The target is a mosquito (Culicidae) MD-2-related lipid-recognition domain-containing protein.

Target sequence: MYKFLLIAALVPAILAQTPVRQCPNGAGLPESVDINGCTTSPCPIQNGAPIQAVARGITSPVATNGMTSYIVIRLAGLQIPFPMPDGLEDACAVGTAPGTCPVSAGQTFDYTLDHEGQALALTGVTVQVEVGLRADDNSVIGCLLFDAQIVG

Starting nanobody, numbered sequentially along the chain: QVQLVESGGGLVQAGGSLRLSCAASERISSDYIMGWFRQAPGKEREFVAAISWSRGNTDYADSVKGRFTISRDNNKNTISLQMNSLKPEDTAVYYCAAIRFGYVSSADDSGIHWGQGTQVTVSS

Predicted complex (target, then binder):
């Protein structure tokens, strides 16, 4: 009985629902996430290839004039620094609809991270990837965590 | 440039045990992750186990969880892989790796340093 329900719940994932979970910081999850069309975990990511992460239905708990995006990568529980490429850190300028910022408390919006790709030294491993948005007060507005396998 | 030398490979019967060792030529800095990978003929190199050099946190491929244990000795610049309950599908060349923060800043720049590998053969 329970296995049938779990299988049925997984079928709608072909509607671009990437398996994600809440970040350790406890920030709210987007209503839906599509990372390169992945429906599996770990999500296979070709090393050096473009990556698109689309997060829909982010609800900000705070008002803020600005938003800064960030990425955290972990392997073996160890945080590996991953600087955002220039031009992607300002989520008000890139990745949100014009006029999204300033953000009101309780406002819902979508965010797209489009990364041209960068070759990583972690090929052949599964890493844990955290993607989040910070308000000006450094609180995290929304965050998602997923497993990626860097191939290639 | 750190150089890695593996030892301890060999032929073992299914259900048996082996312990691999990897020695680094220089002091490993605290921002490294050390690990083991393996490659069977005709297959891609796959992750086996990793350990953070500074903190000792570990991670394992699902296929080896509960059977393999990675450990480190910071003073000797070594990592080890205790392999128990070996199966024929564990047969592969095993590579030690030192993994650091990384972007690749050029096409031939890499944050992974590999050893030359040691053969493990598990007979049925």
């Amino acid at each position: 009985m329970y296995k049938f329900l779990l299988i049925a719940a997984l079928v709608p994932a072909i509607l671009a629902q990437t398996p994600v979970r809440q970040c350790p910081n406890g920030a709210g999850l987007p209503e839906s996430v599509d990372i390169n069309g992945c429906t599996t975990s770990p999500c296979p990511i070709q090393n050096g290839a473009p990556i698109q992460a689309v997060a829909r239905g982010i609800t900000s708990p705070v008002a803020t004039n600005g938003m800064t995006s960030y990425i955290v990568i972990r392997l073996a529980g160890l945080q590996i620094p991953f600087p955002m490429p220039d031009g992607l850190e300002d989520a008000c300028a890139v990745g949100t609809a014009p006029g999204t910022c300033p953000v009101s408390a309780g406002q819902t919006f979508d965010y797209t991270l489009d990364h041209e790709g960068q070759a990583l030294a972690l090929t052949g491993v599964t890493v844990q990837v955290e993607v989040g948005l910070r308000a000006d007060d450094n609180s995290v507005i929304g965050c998602l965590l997923f497993d990626a396998q860097i191939v290639g | 440039q750190v150089q890695l030398v593996e030892s301890g490979g060999g032929l073992v019967q299914a259900g048996g045990s082996l312990r691999l060792s990897c020695a680094a030529s220089e002091r490993i800095s605290s921002d490294y992750i050390m690990g083991w990978f393996r490659q069977a003929p005709g297959k891609e190199r796959e992750f086996v186990a990793a350990i953070s050099w500074s903190r000792g946190n570990t991670d394992y491929a699902d296929s080896v969880k509960g059977r393999f244990t990675i450990s480190r000795d910071n003073n000797k610049n070594t990592i080890s892989l205790q392999m128990n309950s070996l199966k024929p599908e564990d047969t592969a060349v095993y590579y030690c790796a030192a993994i650091r923060f990384g972007y690749v800043s050029s096409a031939d720049d890499s944050g992974i340093h590999w050893g030359q590998g040691t053969q493990v053969t598990v007979s049925s």

All structures and outcomes here are computed predictions that only experiments could confirm.

The first variant changes the binder's methionine 34 to leucine and asparagine 57 to threonine, and it ranks about level with the start, which remains the incumbent. Neither residue at position 34 holds a contact with the target. In CDR2, Thr57 and the unchanged Asp59 gain hydrogen bonds to the backbone of target Ala76, without any net benefit.

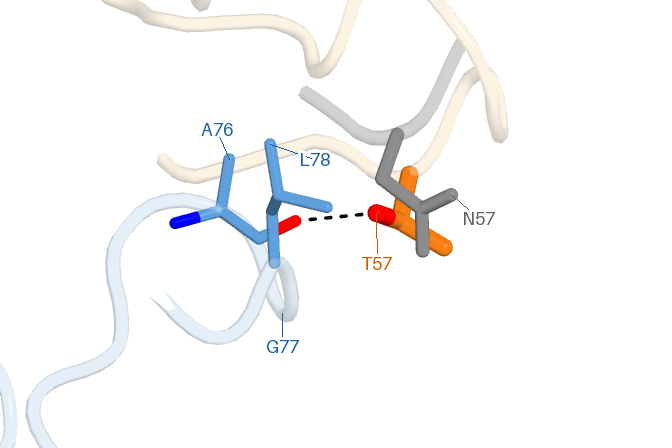
Asparagine 57 to threonine beside target Ala76, Gly77 and Leu78, with the old side chain gray, the new one orange and the target blue. The close-ups each come from a single predicted structure, whose polar contacts are dashed; the text follows the consensus of the predictions, so the two can differ.

Changing phenylalanine 101 to isoleucine, tyrosine 103 to serine and isoleucine 112 to leucine, all in CDR3, gives a variant that ranks far higher and becomes the incumbent. Ile101 reaches target Leu78 as well as Ile80, Ser103 stays peripheral, and Leu112 keeps target Leu122 but releases Ala121. The binder also shifts, bringing its Phe37 against Leu122 and its Ser52 against target Ala76. A branched aliphatic side chain at 101 may fit this nonpolar patch better than a ring, though no substitution can take sole credit.

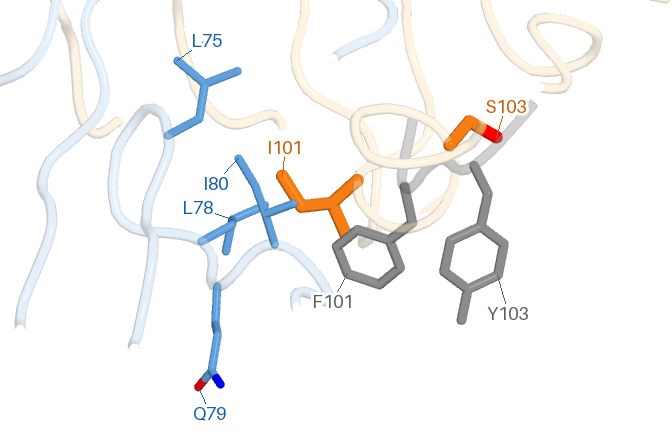
Phenylalanine 101 to isoleucine and tyrosine 103 to serine near target Leu78 and Ile80, with the old binder superimposed on the new pose.

A variant with isoleucine 101 to valine, glycine 102 to valine and serine 103 to arginine ranks lower. Val101 still meets target Leu78 and Ile80, but Val102 and Arg103 find no lasting partner. The binder's Phe37 and Ser52 lose their new contacts, suggesting that changes in CDR3 affect how the whole binder sits.

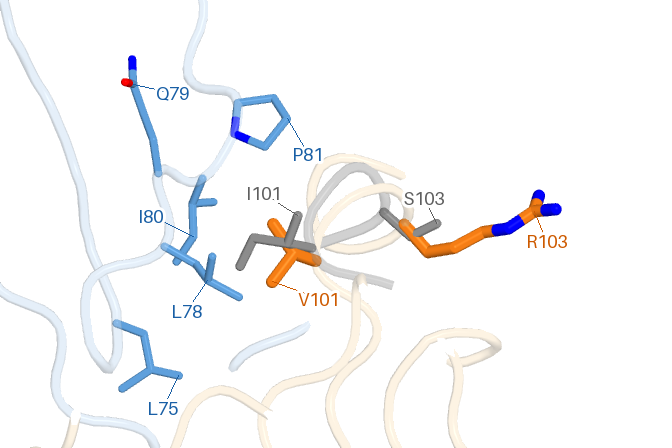
Isoleucine 101 to valine and serine 103 to arginine, with target Leu78, Ile80 and Pro81.

With aspartate 31 to leucine, aspartate 59 to leucine and serine 105 to alanine, the design ranks far lower. It has no reliable modelled position on the target. In the incumbent, Asp59 and Ser105 hydrogen-bond to the target backbone at Ala76 and Pro81, respectively. Leucine and alanine side chains cannot make such bonds, which may contribute to the drop.

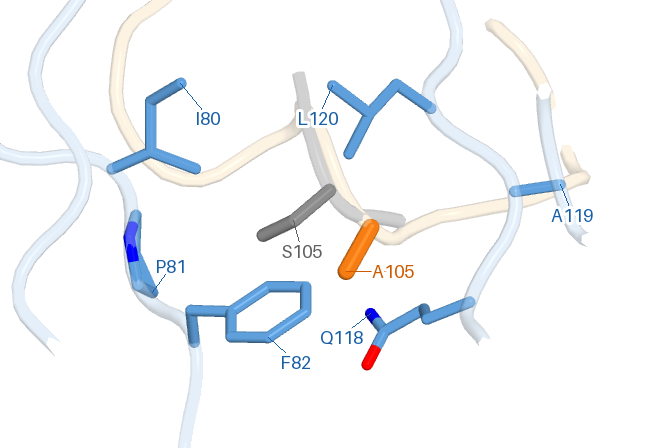
Serine 105 to alanine, overlaid on the incumbent's pose near target Pro81 and Gln118.

Substituting isoleucine 101 to lysine, valine 104 to aspartate and serine 105 to lysine ranks the design far lower. No dependable complex emerges. The incumbent's Ile101 and Val104 cover target Leu78, Ile80 and Leu120 between them, and charges placed there would probably have to shed water without finding a compensating partner.

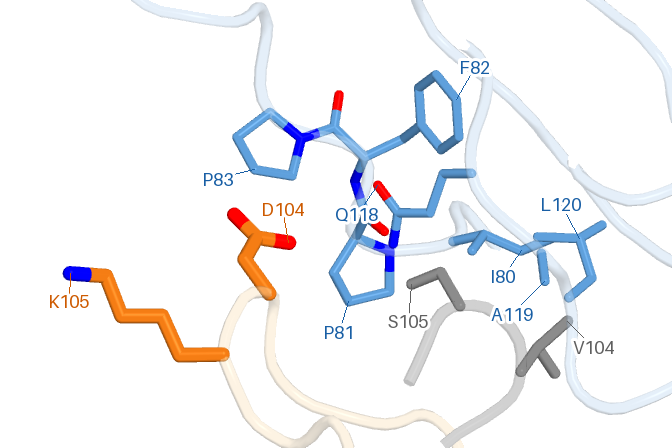
Valine 104 to aspartate and serine 105 to lysine, overlaid on the incumbent's pose near target Ile80, Phe82 and Leu120.

Valine 104 to isoleucine, made alone, ranks higher and is carried forward. Ile104 stays against target Ile80 but gives up valine's contact with target Leu120 and its backbone hydrogen bond to Ala121. Elsewhere, binder Phe47 forms a backbone hydrogen bond with target Gly124, and binder Ala50 and Asp59 settle against target Leu75. The extra carbon seems to help by adjusting the fit of the wider interface.

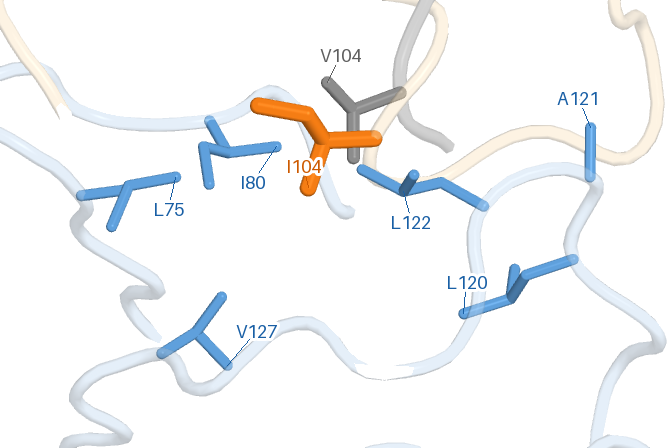
Valine 104 to isoleucine among target Ile80, Leu120, Ala121 and Leu122.

The pairing of asparagine 57 to serine with serine 106 to asparagine ranks far lower. Ser57 exchanges packing against target Ala76 and Gly77 for a hydrogen bond to the Ala76 backbone. Asn106 loses the main-chain hydrogen bond that Ser106 makes with target Ala121, and packing at target Leu75 and Leu78 thins. A side chain can matter even where the backbone makes the contact, perhaps by setting the loop's shape.

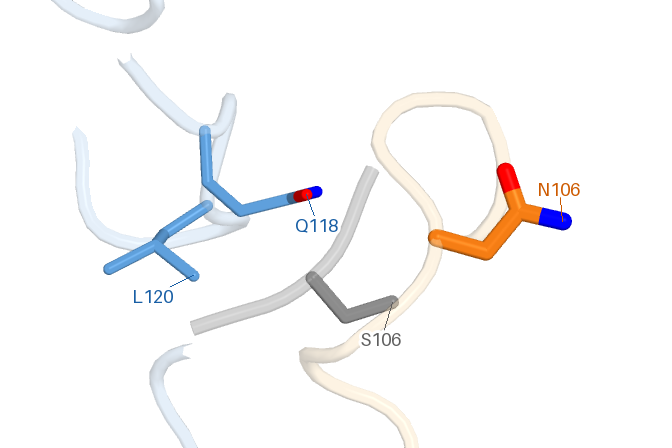
Serine 106 to asparagine beside target Gln118 and Leu120.

Next come aspartate 59 to asparagine and alanine 107 to lysine, and the variant ranks far lower. Its placement on the target is uncertain. The incumbent's Asp59 lies against target Leu75 and bonds to the Ala76 backbone, while its Ala107 skims the target loop from Gln118 to Ala121. Either the altered charge and hydrogen bonding at 59 or a long lysine crowding that loop could be responsible.

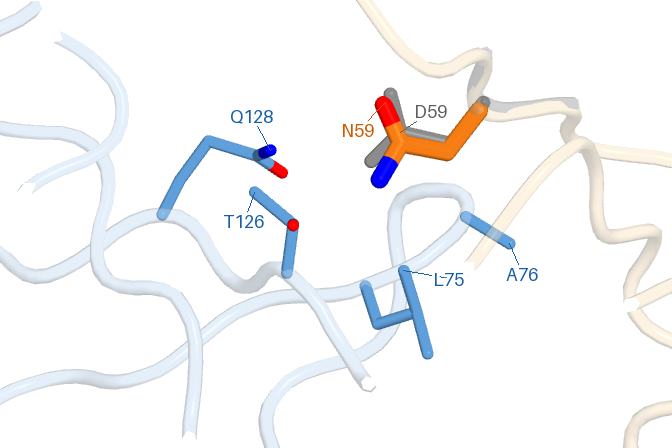
Aspartate 59 to asparagine, overlaid on the incumbent's pose near target Leu75 and Ala76.

A variant combining asparagine 57 to tyrosine, aspartate 59 to asparagine and aspartate 109 to phenylalanine also ranks far lower. Again no trustworthy complex is predicted. Tyrosine may be too bulky where binder Asn57 meets target Ala76 and Gly77, whereas binder Asp109 has little contact to lose. Suspicion of the change at 59 grows, but it is not isolated.

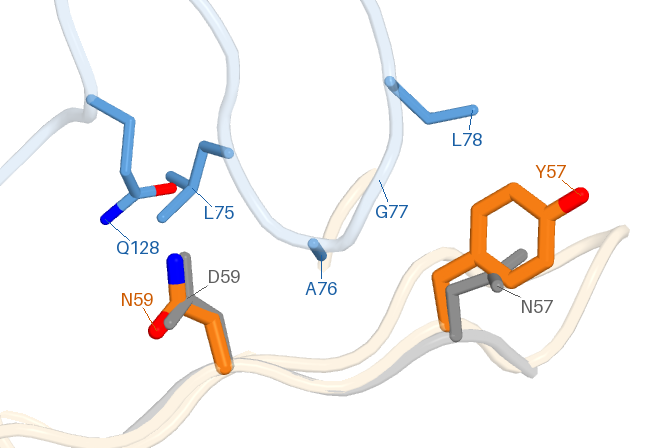
Aspartate 59 to asparagine and asparagine 57 to tyrosine, overlaid on the incumbent's pose near target Leu75, Ala76 and Gly77.

Serine 52 to asparagine together with serine 105 to threonine ranks higher, giving a new incumbent. Thr105 keeps its backbone hydrogen bond to target Gln118 and trades a bond to target Pro81 for packing against Phe82. Asn52 only grazes target Leu78, on which Ser52 rests. Threonine's added methyl group meeting an aromatic ring is a plausible source of the gain, although the two substitutions cannot be separated.

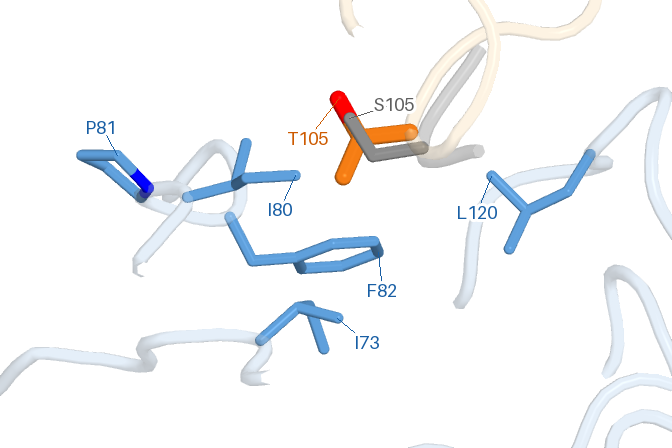
Serine 105 to threonine beside target Ile80, Pro81 and Phe82.

After asparagine 57 to tryptophan, serine 106 to methionine and alanine 107 to tryptophan, the design ranks far lower. Trp57 retains target Gly77 but not Ala76, Met106 loses the backbone bond to target Ala121, and Trp107 makes no persistent contact. Large side chains probably hinder the close approach that backbone pairing needs.

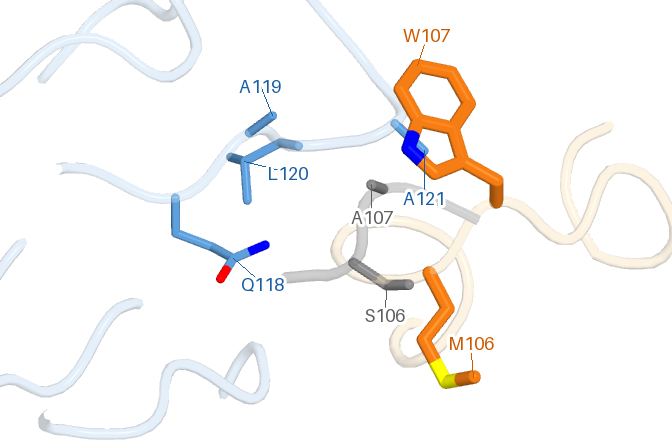
Serine 106 to methionine and alanine 107 to tryptophan along target Gln118 to Ala121.

Changing aspartate 59 to glycine and serine 106 to glycine likewise ranks far lower. The binder cannot be placed with confidence. Gly59 has no side chain to offer target Leu75 and Ala76. Gly106 could in principle still pair with the backbone of target Ala121, but its flexibility may make that conformation harder to hold.

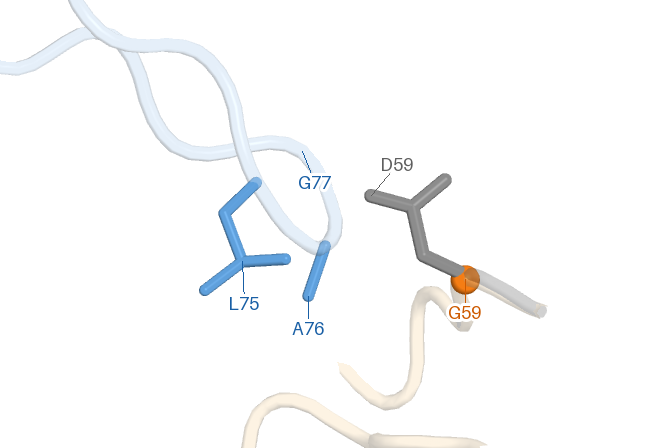
Aspartate 59 to glycine, overlaid on the incumbent's pose near target Leu75, Ala76 and Gly77.

The variant carrying isoleucine 104 to valine and threonine 105 to proline ranks far lower. Its binding geometry is unresolved. Valine undoes an earlier gain, and proline lacks the amide hydrogen that binder Thr105 may donate to target Gln118. Proline also restricts the backbone and could distort CDR3.

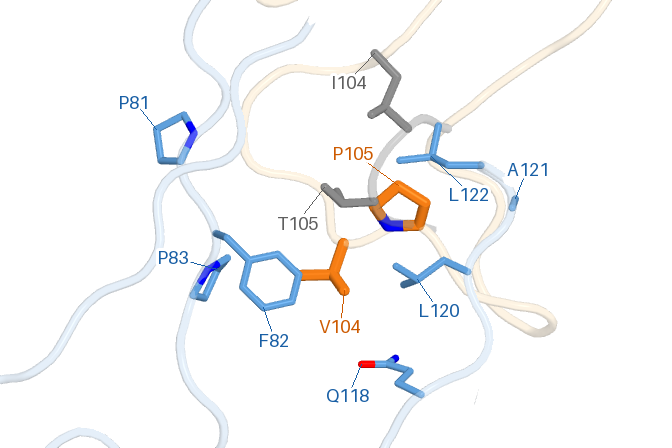
Threonine 105 to proline and isoleucine 104 to valine, with target Phe82, Gln118 and Leu120.

On its own, methionine 34 to leucine ranks lower. Neither side chain steadily touches the target, so the contacts do not explain the result. This position usually faces a nanobody's core, where it might influence the loops indirectly.

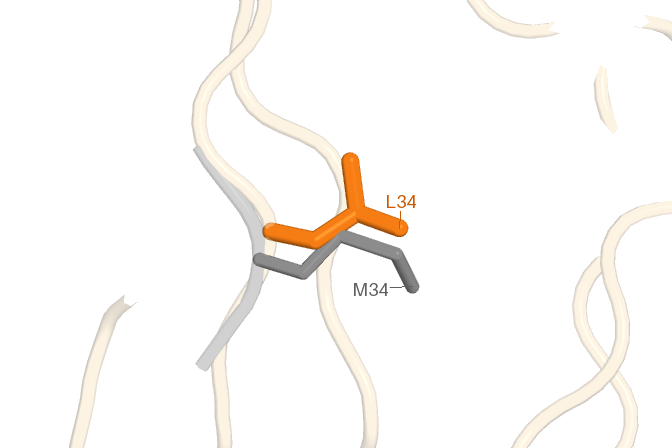
Methionine 34 to leucine, with no target residue near enough to be drawn.

With serine 103 to tyrosine and aspartate 109 to glutamate, the variant ranks higher and takes over as incumbent. Position 103 regains its starting residue but stays clear of the target, and Glu109 brushes target Ala121 just as aspartate does. Binder Asp59 loses its packing against target Leu75. Nothing in these contacts accounts for the improvement.

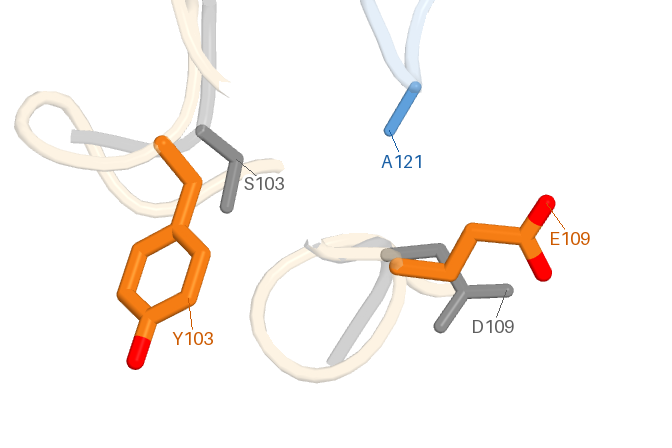
Aspartate 109 to glutamate and serine 103 to tyrosine, with target Ala121.

Threonine 105 to leucine, combined with leucine 112 to serine, ranks far lower. Leu105 spreads across target Ile73, Ile80, Phe82 and Leu120, but Ser112 abandons target Ala121 and Leu122, and binder Ala107 loses both its packing and its backbone bond with target Ala119. Broader hydrophobic contact in one place apparently fails to make up for letting go of this target loop.

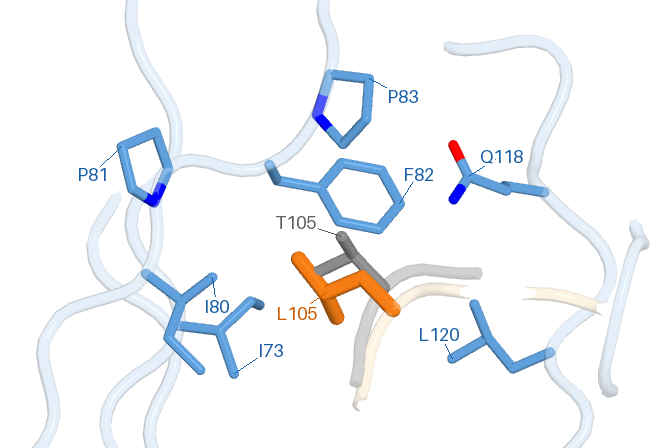
Threonine 105 to leucine among target Ile73, Ile80, Phe82 and Leu120.

The best design overall carries serine 52 to asparagine, phenylalanine 101 to isoleucine, valine 104 to isoleucine, serine 105 to threonine, aspartate 109 to glutamate and isoleucine 112 to leucine. It ranks far higher than the start, and its interface is predicted with confidence.

Final sequence: QVQLVESGGGLVQAGGSLRLSCAASERISSDYIMGWFRQAPGKEREFVAAINWSRGNTDYADSVKGRFTISRDNNKNTISLQMNSLKPEDTAVYYCAAIRIGYITSADESGLHWGQGTQVTVSS

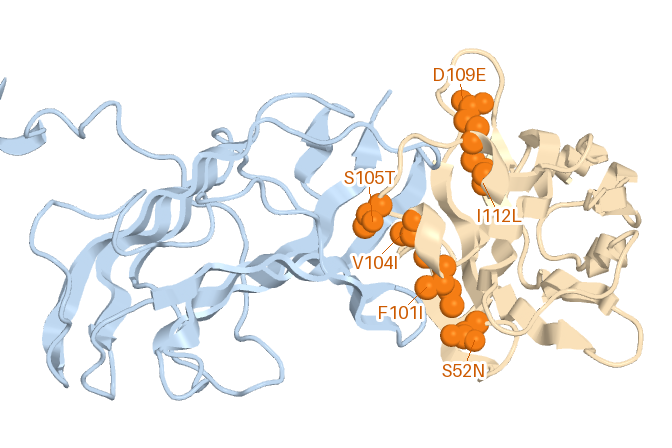
The final complex, with the target pale blue, the binder pale orange and the side chains that differ from the start as orange spheres.

The predictions favor a binder that covers two nonpolar regions of this target. Target Leu75, Leu78 and Ile80 take branched aliphatic side chains, supplied by binder Ile33, Ile101 and Ile104, with the benefit isolated only for Ile104. Target Leu122 is met by binder Phe37, Ile99, Leu112 and Trp114, and nearby Val125 by the framework rings of Phe37 and Phe47.

Around these regions, the predictions favor hydrogen bonds to the target backbone: binder Asp59 to Ala76, Phe47 to Gly124, Ser106 to Ala121 and Ala107 to Ala119. Small residues suit binder positions 106 and 107, asparagine fits at 57 against target Ala76 and Gly77, and threonine fits at 105 against target Phe82 and Pro83.

The changes to avoid, inferred mostly from combined substitutions, are charges at binder positions 101, 104 and 105, proline at 105, bulk at 57, 106 and 107, a small polar residue at 112, and leucine at 34. Asp59 and Ser106 are best kept, since every variant that replaces either ranks far lower.